Scientist: The target is an anti-sigma factor antagonist from Leeia, or possibly one domain of it. What is its binding site like?

Colleague: It is mostly helical, with exposed hydrophobic side chains bordered by polar and charged ones.

Scientist: The target sequence is MQASYTVNGAVATVTLAGRFDFNAHREFRDAIDRALAESAVRQLVLDFRAVDYIDSSALGMLMLLKEKADNNHKQVTLSHCTGSARQVLEIANFSKLFVMD

The starting design, a 71-residue minibinder, is QILSDEELRLNVSFMMRYFKYMIRSSGGDREKVKRAYEQIISDLRKAEGNPELIEEAKREFKRVYEDFLNQ

Here is the predicted structure of the unmutated complex.
Amino acid sequence: MQASYTVNGAVATVTLAGRFDFNAHREFRDAIDRALAESAVRQLVLDFRAVDYIDSSALGMLMLLKEKADNNHKQVTLSHCTGSARQVLEIANFSKLFVMD
Amino acid sequence: QILSDEELRLNVSFMMRYFKYMIRSSGGDREKVKRAYEQIISDLRKAEGNPELIEEAKREFKRVYEDFLNQ
């Protein structure tokens, strides 16, 4: 999995590509930690447009991200969730936890 | 790439967080929880790290799953 990070104003966008799985969390975690440390950033957007697979460990990591963001008073949006990744997130009831566009 | 023991334990903790959420949110739906359990075991088979920790994790998830079935 590849993870890239950009900041535009108060919005940090983390763009993910490939398989978000058990062996790929370090790049995601590093990007998130940097975004949460940015005092000017108020919203994180996780862009799933190029994600083709999500496993159970990644779902748990997204839940922990939500908790950390709430503790830092930052919003989290999951964007461009389509195809099989969308289905996994909906089956896991993540629409109850996240803003999903 | 082989995960360190610390990273492996951390990622297992993420998986357990998800599984407990799934059980809690399932409304007792045994098929939904069974599918989540099977996915977790499948994901652990793909994990690259200390095999003793991976087997320990599988036993922990099995225990949590069996506790759910007995409710």
């Amino acid at each position: 999995m590849q993870a890239s990070y950009t900041v535009n104003g108060a919005v940090a966008t983390v763009t993910l590509a490939g398989r978000f799985d058990f062996n790929a969390h370090r790049e995601f975690r590093d990007a998130i930690d940097r975004a949460l440390a940015e005092s000017a950033v108020r919203q994180l957007v996780l862009d799933f447009r190029a994600v083709d697979y999500i496993d159970s460990s990644a779902l748990g990591m997204l839940m922990l991200l939500k908790e950390k963001a709430d503790n830092n008073h930052k919003q989290v949006t999951l964007s461009h969730c389509t195809g099989s990744a969308r289905q996994v997130l909906e089956i896991a009831n993540f629409s109850k936890l996240f803003v999903m566009d | 790439q082989i995960l360190s023991d610390e990273e492996l334990r951390l990622n297992v903790s993420f998986m357990m967080r998800y599984f407990k959420y799934m059980i809690r949110s399932s409304g007792g739906d045994r098929e939904k929880v069974k599918r989540a359990y099977e996915q977790i075991i499948s994901d652990l088979r793909k994990a690259e790290g200390n095999p003793e920790l991976i087997e320990e994790a599988k036993r922990e998830f099995k225990r949590v799953y069996e506790d759910f079935l007995n409710q």

How are mutations judged?

Colleague: Each variant is compared with the working design, the best so far. All structures and effects on binding come from a computer model's assessment of the interface, not from measurement.

Scientist: What does Asn11Leu do, in the binder's first helix?

Colleague: Asn11 lies against the target's Phe22 and His25, hydrogen bonding to the Phe22 backbone and to His25. With leucine, predicted affinity decreases sharply, and no reliable pose emerges. Leucine cannot form those bonds and may be ill suited to this partly polar spot.

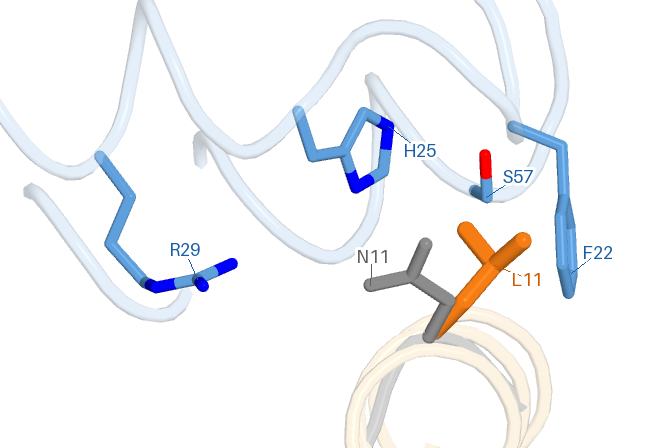
Asn11Leu is overlaid on the earlier pose near target Phe22, His25, Arg29 and Ser57, with the old side chain gray, the new one orange and target residues blue. These views use one predicted model apiece and draw its polar contacts as dashes; the text goes by what most predictions agree on, which may be fewer bonds.

Scientist: And Ile40Ser, in the second helix?

Colleague: Ile40 only grazes the target's Ser56. The mutation is predicted to be neutral. Serine grazes it too, so this position probably contributes little.

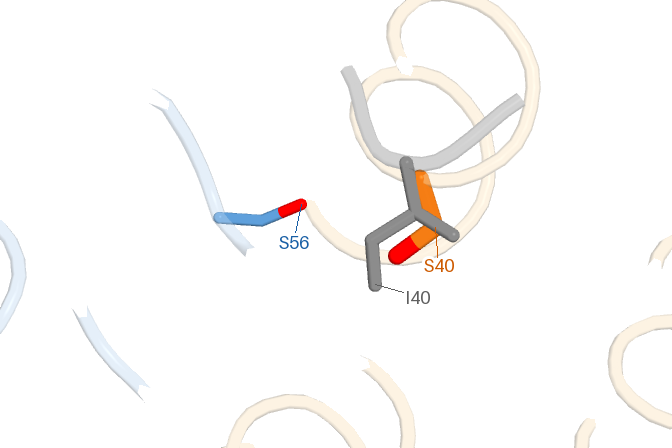
Ile40Ser is shown beside target Ser56.

Scientist: What about Met15Tyr?

Colleague: Met15, in the first helix, rests on the target's Phe22 and Ser57. The variant is a poorer predicted binder. Tyrosine meets Ser56 and Ser57 but misses Phe22, and the binder's Asn11 loses its bond to the Phe22 backbone. A rigid ring may fit less well than flexible methionine.

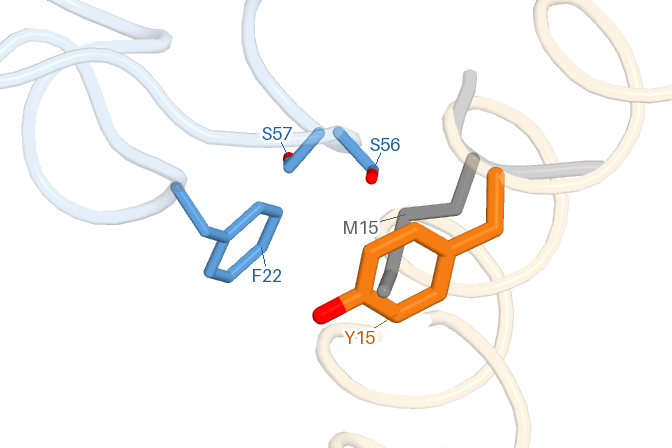
Met15Tyr is shown with target Phe22, Ser56 and Ser57.

Scientist: How does Leu10Gln fare?

Colleague: Leu10, also in the first helix, leans on the target's Arg29. Predicted affinity holds steady. Glutamine just brushes Arg29, suggesting that this packing is dispensable.

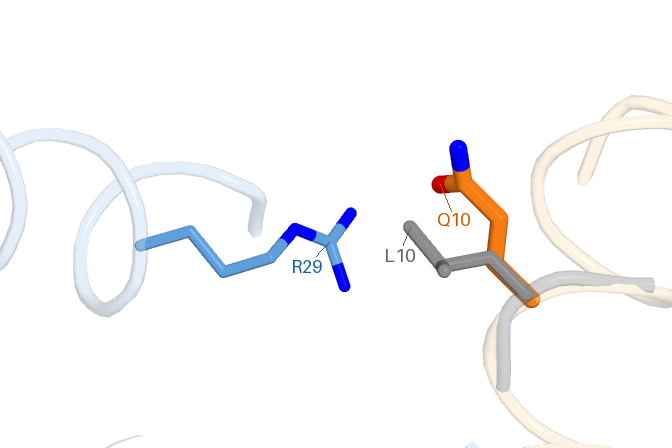
Leu10Gln is shown beside target Arg29.

Scientist: And Lys46Thr, late in the second helix?

Colleague: Lys46 sits near the target's Arg19, another positive charge, and its backbone hydrogen bonds to the target's Asn23. The predicted effect is neutral. Threonine keeps the bond and removes the like-charge pairing, which apparently costs little.

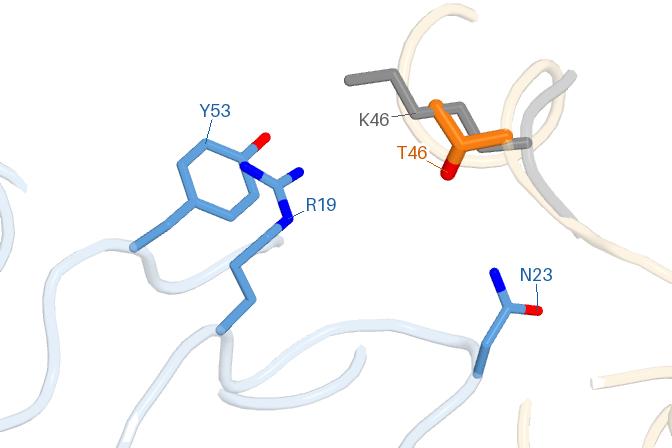
Lys46Thr is shown with target Arg19, Asn23 and Tyr53.

Scientist: What happens with Tyr18Lys?

Colleague: Tyr18 reaches from the first helix to the target's Ser56 and Leu59. The mutation is predicted to be strongly deleterious, and the model cannot place the binder with confidence. Lysine probably loses the ring's broad packing while bringing a charge to a largely hydrophobic surface.

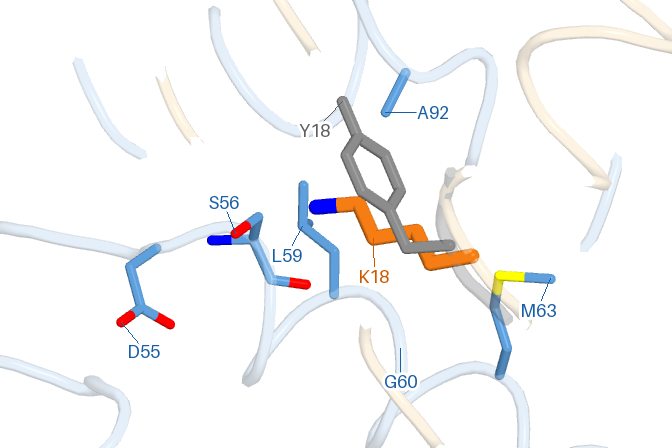
Tyr18Lys is overlaid on the earlier pose near target Ser56, Leu59, Met63 and Ala92.

Scientist: What about Lys46Asn?

Colleague: The lysine again starts near the target's Arg19, with its backbone bonded to Asn23. Predicted affinity is essentially unchanged. Asparagine preserves that bond, as expected for a contact that needs no particular side chain.

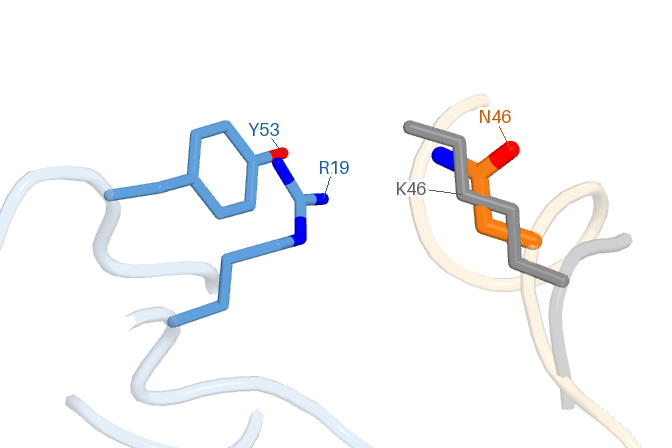
Lys46Asn is shown with target Arg19 and Tyr53.

Scientist: And Tyr21Phe, further along the first helix?

Colleague: Tyr21 touches the target's Met63, Asn93 and Leu97, and hydrogen bonds to the Asn93 backbone. Predicted affinity increases greatly, and this variant becomes the working design. Phenylalanine gives up the bond but keeps the packing and adds the target's Phe94. The binder's Tyr18 gains contact with Ala92 and Phe94, and its Ser25 with Asn93, though Asn11 loses its bond to the target's Phe22 backbone. Removing the hydroxyl plausibly lets both rings settle into this hydrophobic patch.

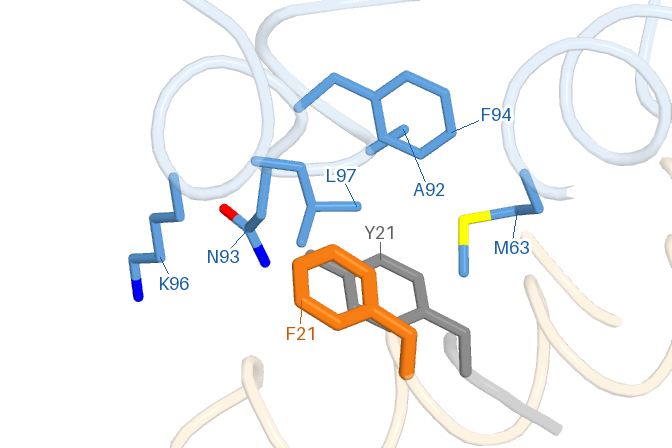
Tyr21Phe is shown with target Met63, Asn93, Phe94 and Leu97.

Scientist: With Phe21 in place, what does Leu10Ile do?

Colleague: Leu10 still rests against the target's Arg29. The swap is predicted to be neutral. Isoleucine makes only glancing contact with His25 and Arg29, again suggesting a forgiving edge position.

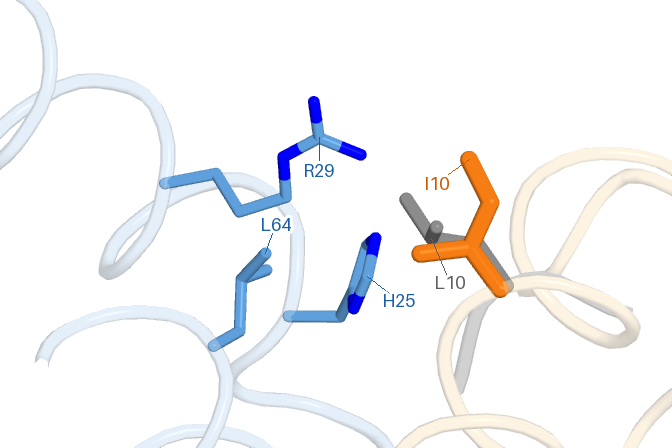
Leu10Ile is shown with target His25, Arg29 and Leu64.

Scientist: How about the binder's Ser25Glu?

Colleague: This first-helix serine touches the target's Asn93 and hydrogen bonds to it through both side chain and backbone. The variant is a comparable predicted binder. Glutamate stays against Asn93 but trades those bonds for a salt bridge to the target's Lys96, while the binder's Lys32 also loses a bond to Asn93. Gains and losses may cancel.

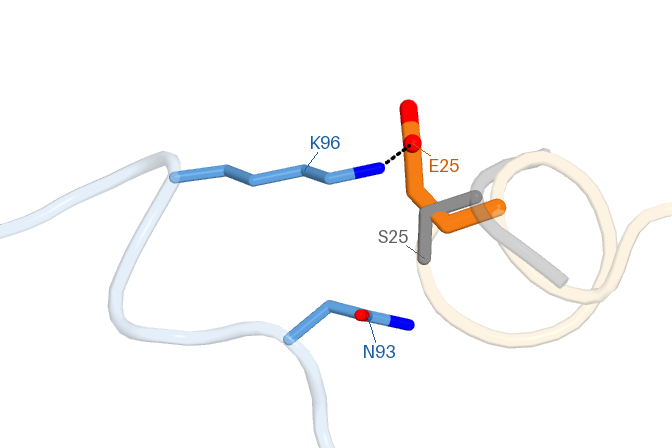
Ser25Glu is shown with target Asn93 and Lys96.

Scientist: And Ile2Val, in the binder's opening loop?

Colleague: Ile2 has no consistent contact with the target. Predicted affinity stays about level. Valine scarcely reaches the target's Arg26, so there is probably little to gain or lose.

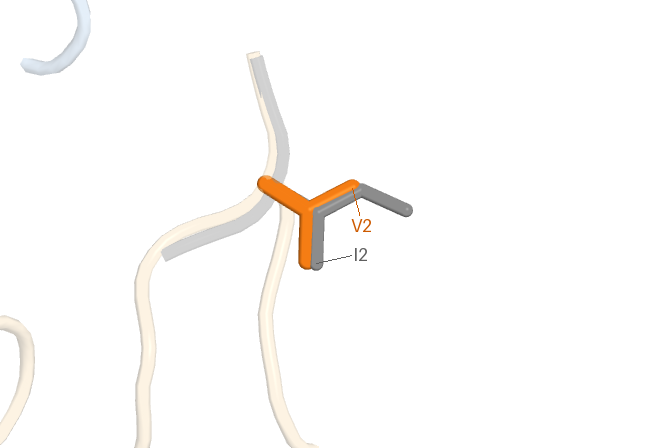
Ile2Val is shown, with no target residue close enough to be drawn.

Scientist: What about Glu7Val?

Colleague: Glu7, early in the first helix, forms a salt bridge with the target's Arg26, and touches and hydrogen bonds to His25. With valine, predicted affinity decreases. It makes no lasting contact, and further away the binder's Tyr18 leaves Phe94 and its Lys32 leaves Ile91. The acid likely anchors this end of the helix, which a short nonpolar side chain cannot do.

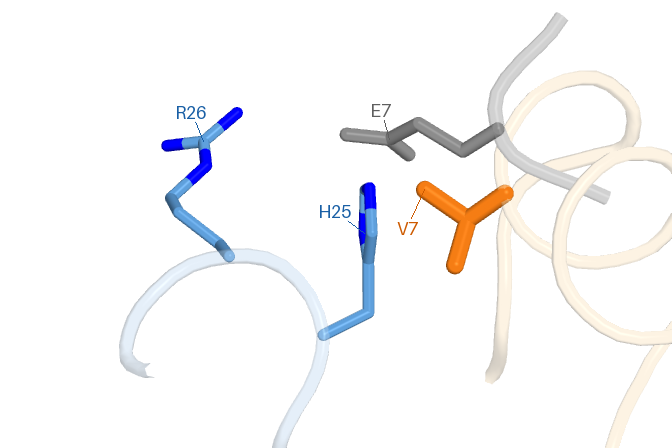
Glu7Val is shown with target His25 and Arg26.

Scientist: What does Leu10Gln do now that Phe21 is present?

Colleague: It replaces the same leucine contact with the target's Arg29, and is again predicted to be neutral. This time glutamine hydrogen bonds to His25 and Arg29. Such bonds may merely replace ones to water.

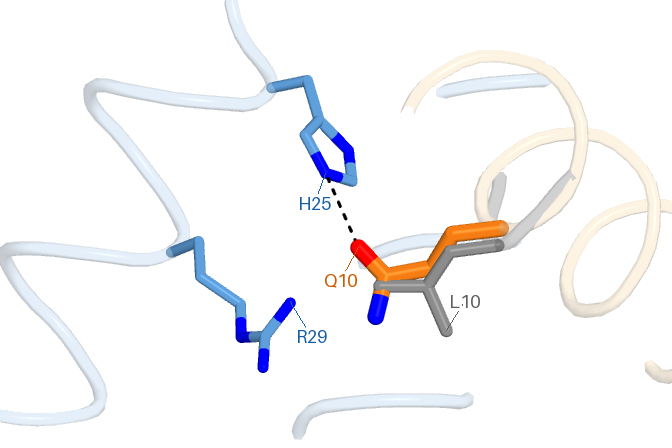
Leu10Gln is shown with target His25 and Arg29.

Scientist: And Asn11Lys?

Colleague: In this comparison, Asn11 lies against the target's Phe22. Predicted affinity hardly moves. Lysine keeps that contact and adds a salt bridge to the target's Asp55, but the binder's Met15 loses Phe22 and its Tyr18 loses Phe94. The rearrangement may offset the new charge pair.

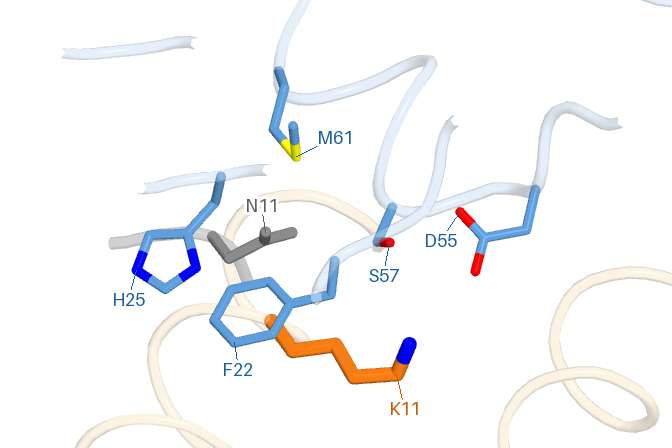
Asn11Lys is shown with target Phe22, His25, Asp55 and Ser57.

Scientist: How does Arg17Lys fare?

Colleague: Arg17, in the first helix, forms a salt bridge with the target's Glu67. The mutation is predicted to be beneficial, so the working design now carries Lys17 along with Phe21. Lysine keeps the bridge. Elsewhere, the binder's Ile2 gains a backbone hydrogen bond to the target's Arg26, and Phe21 loses contact with Met63. These shifts do not clearly explain the gain.

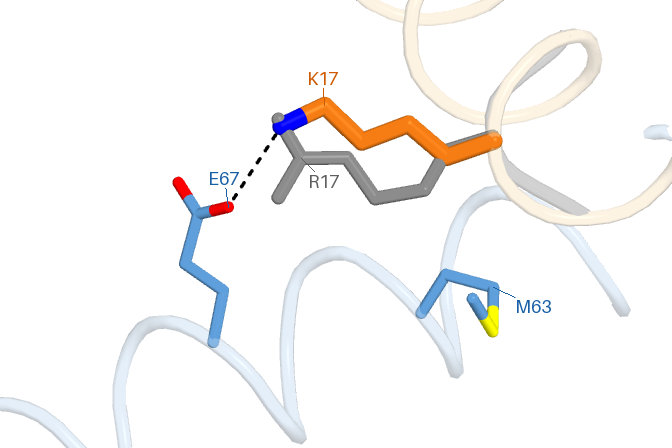
Arg17Lys is shown with target Met63 and Glu67.

Scientist: What about Asn11Ser?

Colleague: Here Asn11 touches the target's Phe22 and hydrogen bonds to His25. The variant is a similar predicted binder. Serine keeps the Phe22 contact without the bond, so that bond seems optional. Polarity may matter more than any particular bond, although leucine is tested only before Tyr21Phe, which limits the comparison.

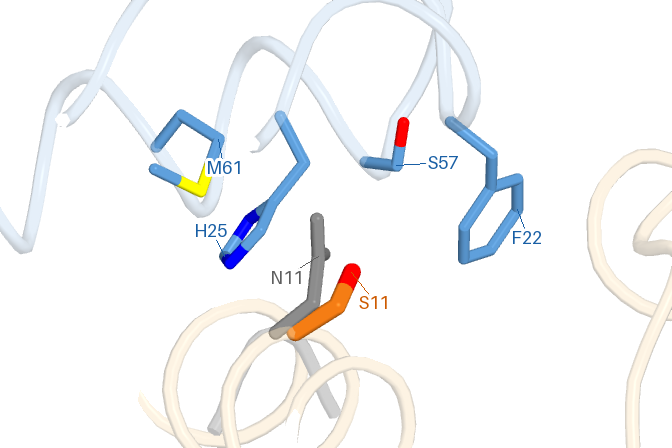
Asn11Ser is shown with target Phe22, His25, Ser57 and Met61.

Scientist: Which design comes out best overall?

Colleague: The one combining Tyr21Phe and Arg17Lys. It is a far better predicted binder than the start, and its interface is modelled with confidence.

Its sequence is QILSDEELRLNVSFMMKYFKFMIRSSGGDREKVKRAYEQIISDLRKAEGNPELIEEAKREFKRVYEDFLNQ

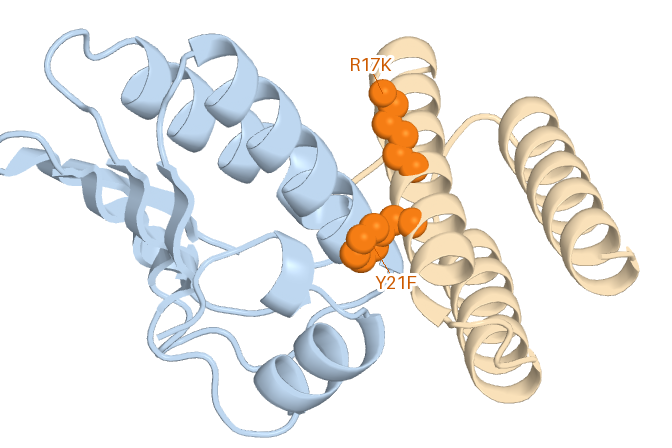
The final complex is shown with the target pale blue, the binder pale orange and side chains that differ from the start as orange spheres.

Scientist: So what does this target want from a binder?

Colleague: The predictions favor a helix that lays aromatic rings on the target's hydrophobic surface: Tyr18 against Leu59, Ala92 and Phe94, and Phe21, without a hydroxyl, against Asn93, Phe94 and Leu97. The binder's Phe14 also covers Gly60, Met63 and Leu64, though no variant tests it. At binder position 15, methionine is preferred to tyrosine beside the target's Phe22.

Around that core, they favor complementary charges: glutamate at binder position 7 for the target's Arg26, and lysine over arginine at 17 for Glu67. Position 11 accepts polar side chains of different lengths. Binder positions 2, 10, 25, 40 and 46 tolerate the substitutions tried, and new polar contacts at 10 or 25 bring no predicted gain. The changes to avoid, by these predictions, are lysine in place of the ring at 18, leucine at 11, a bulky ring at 15 and loss of the acid at 7.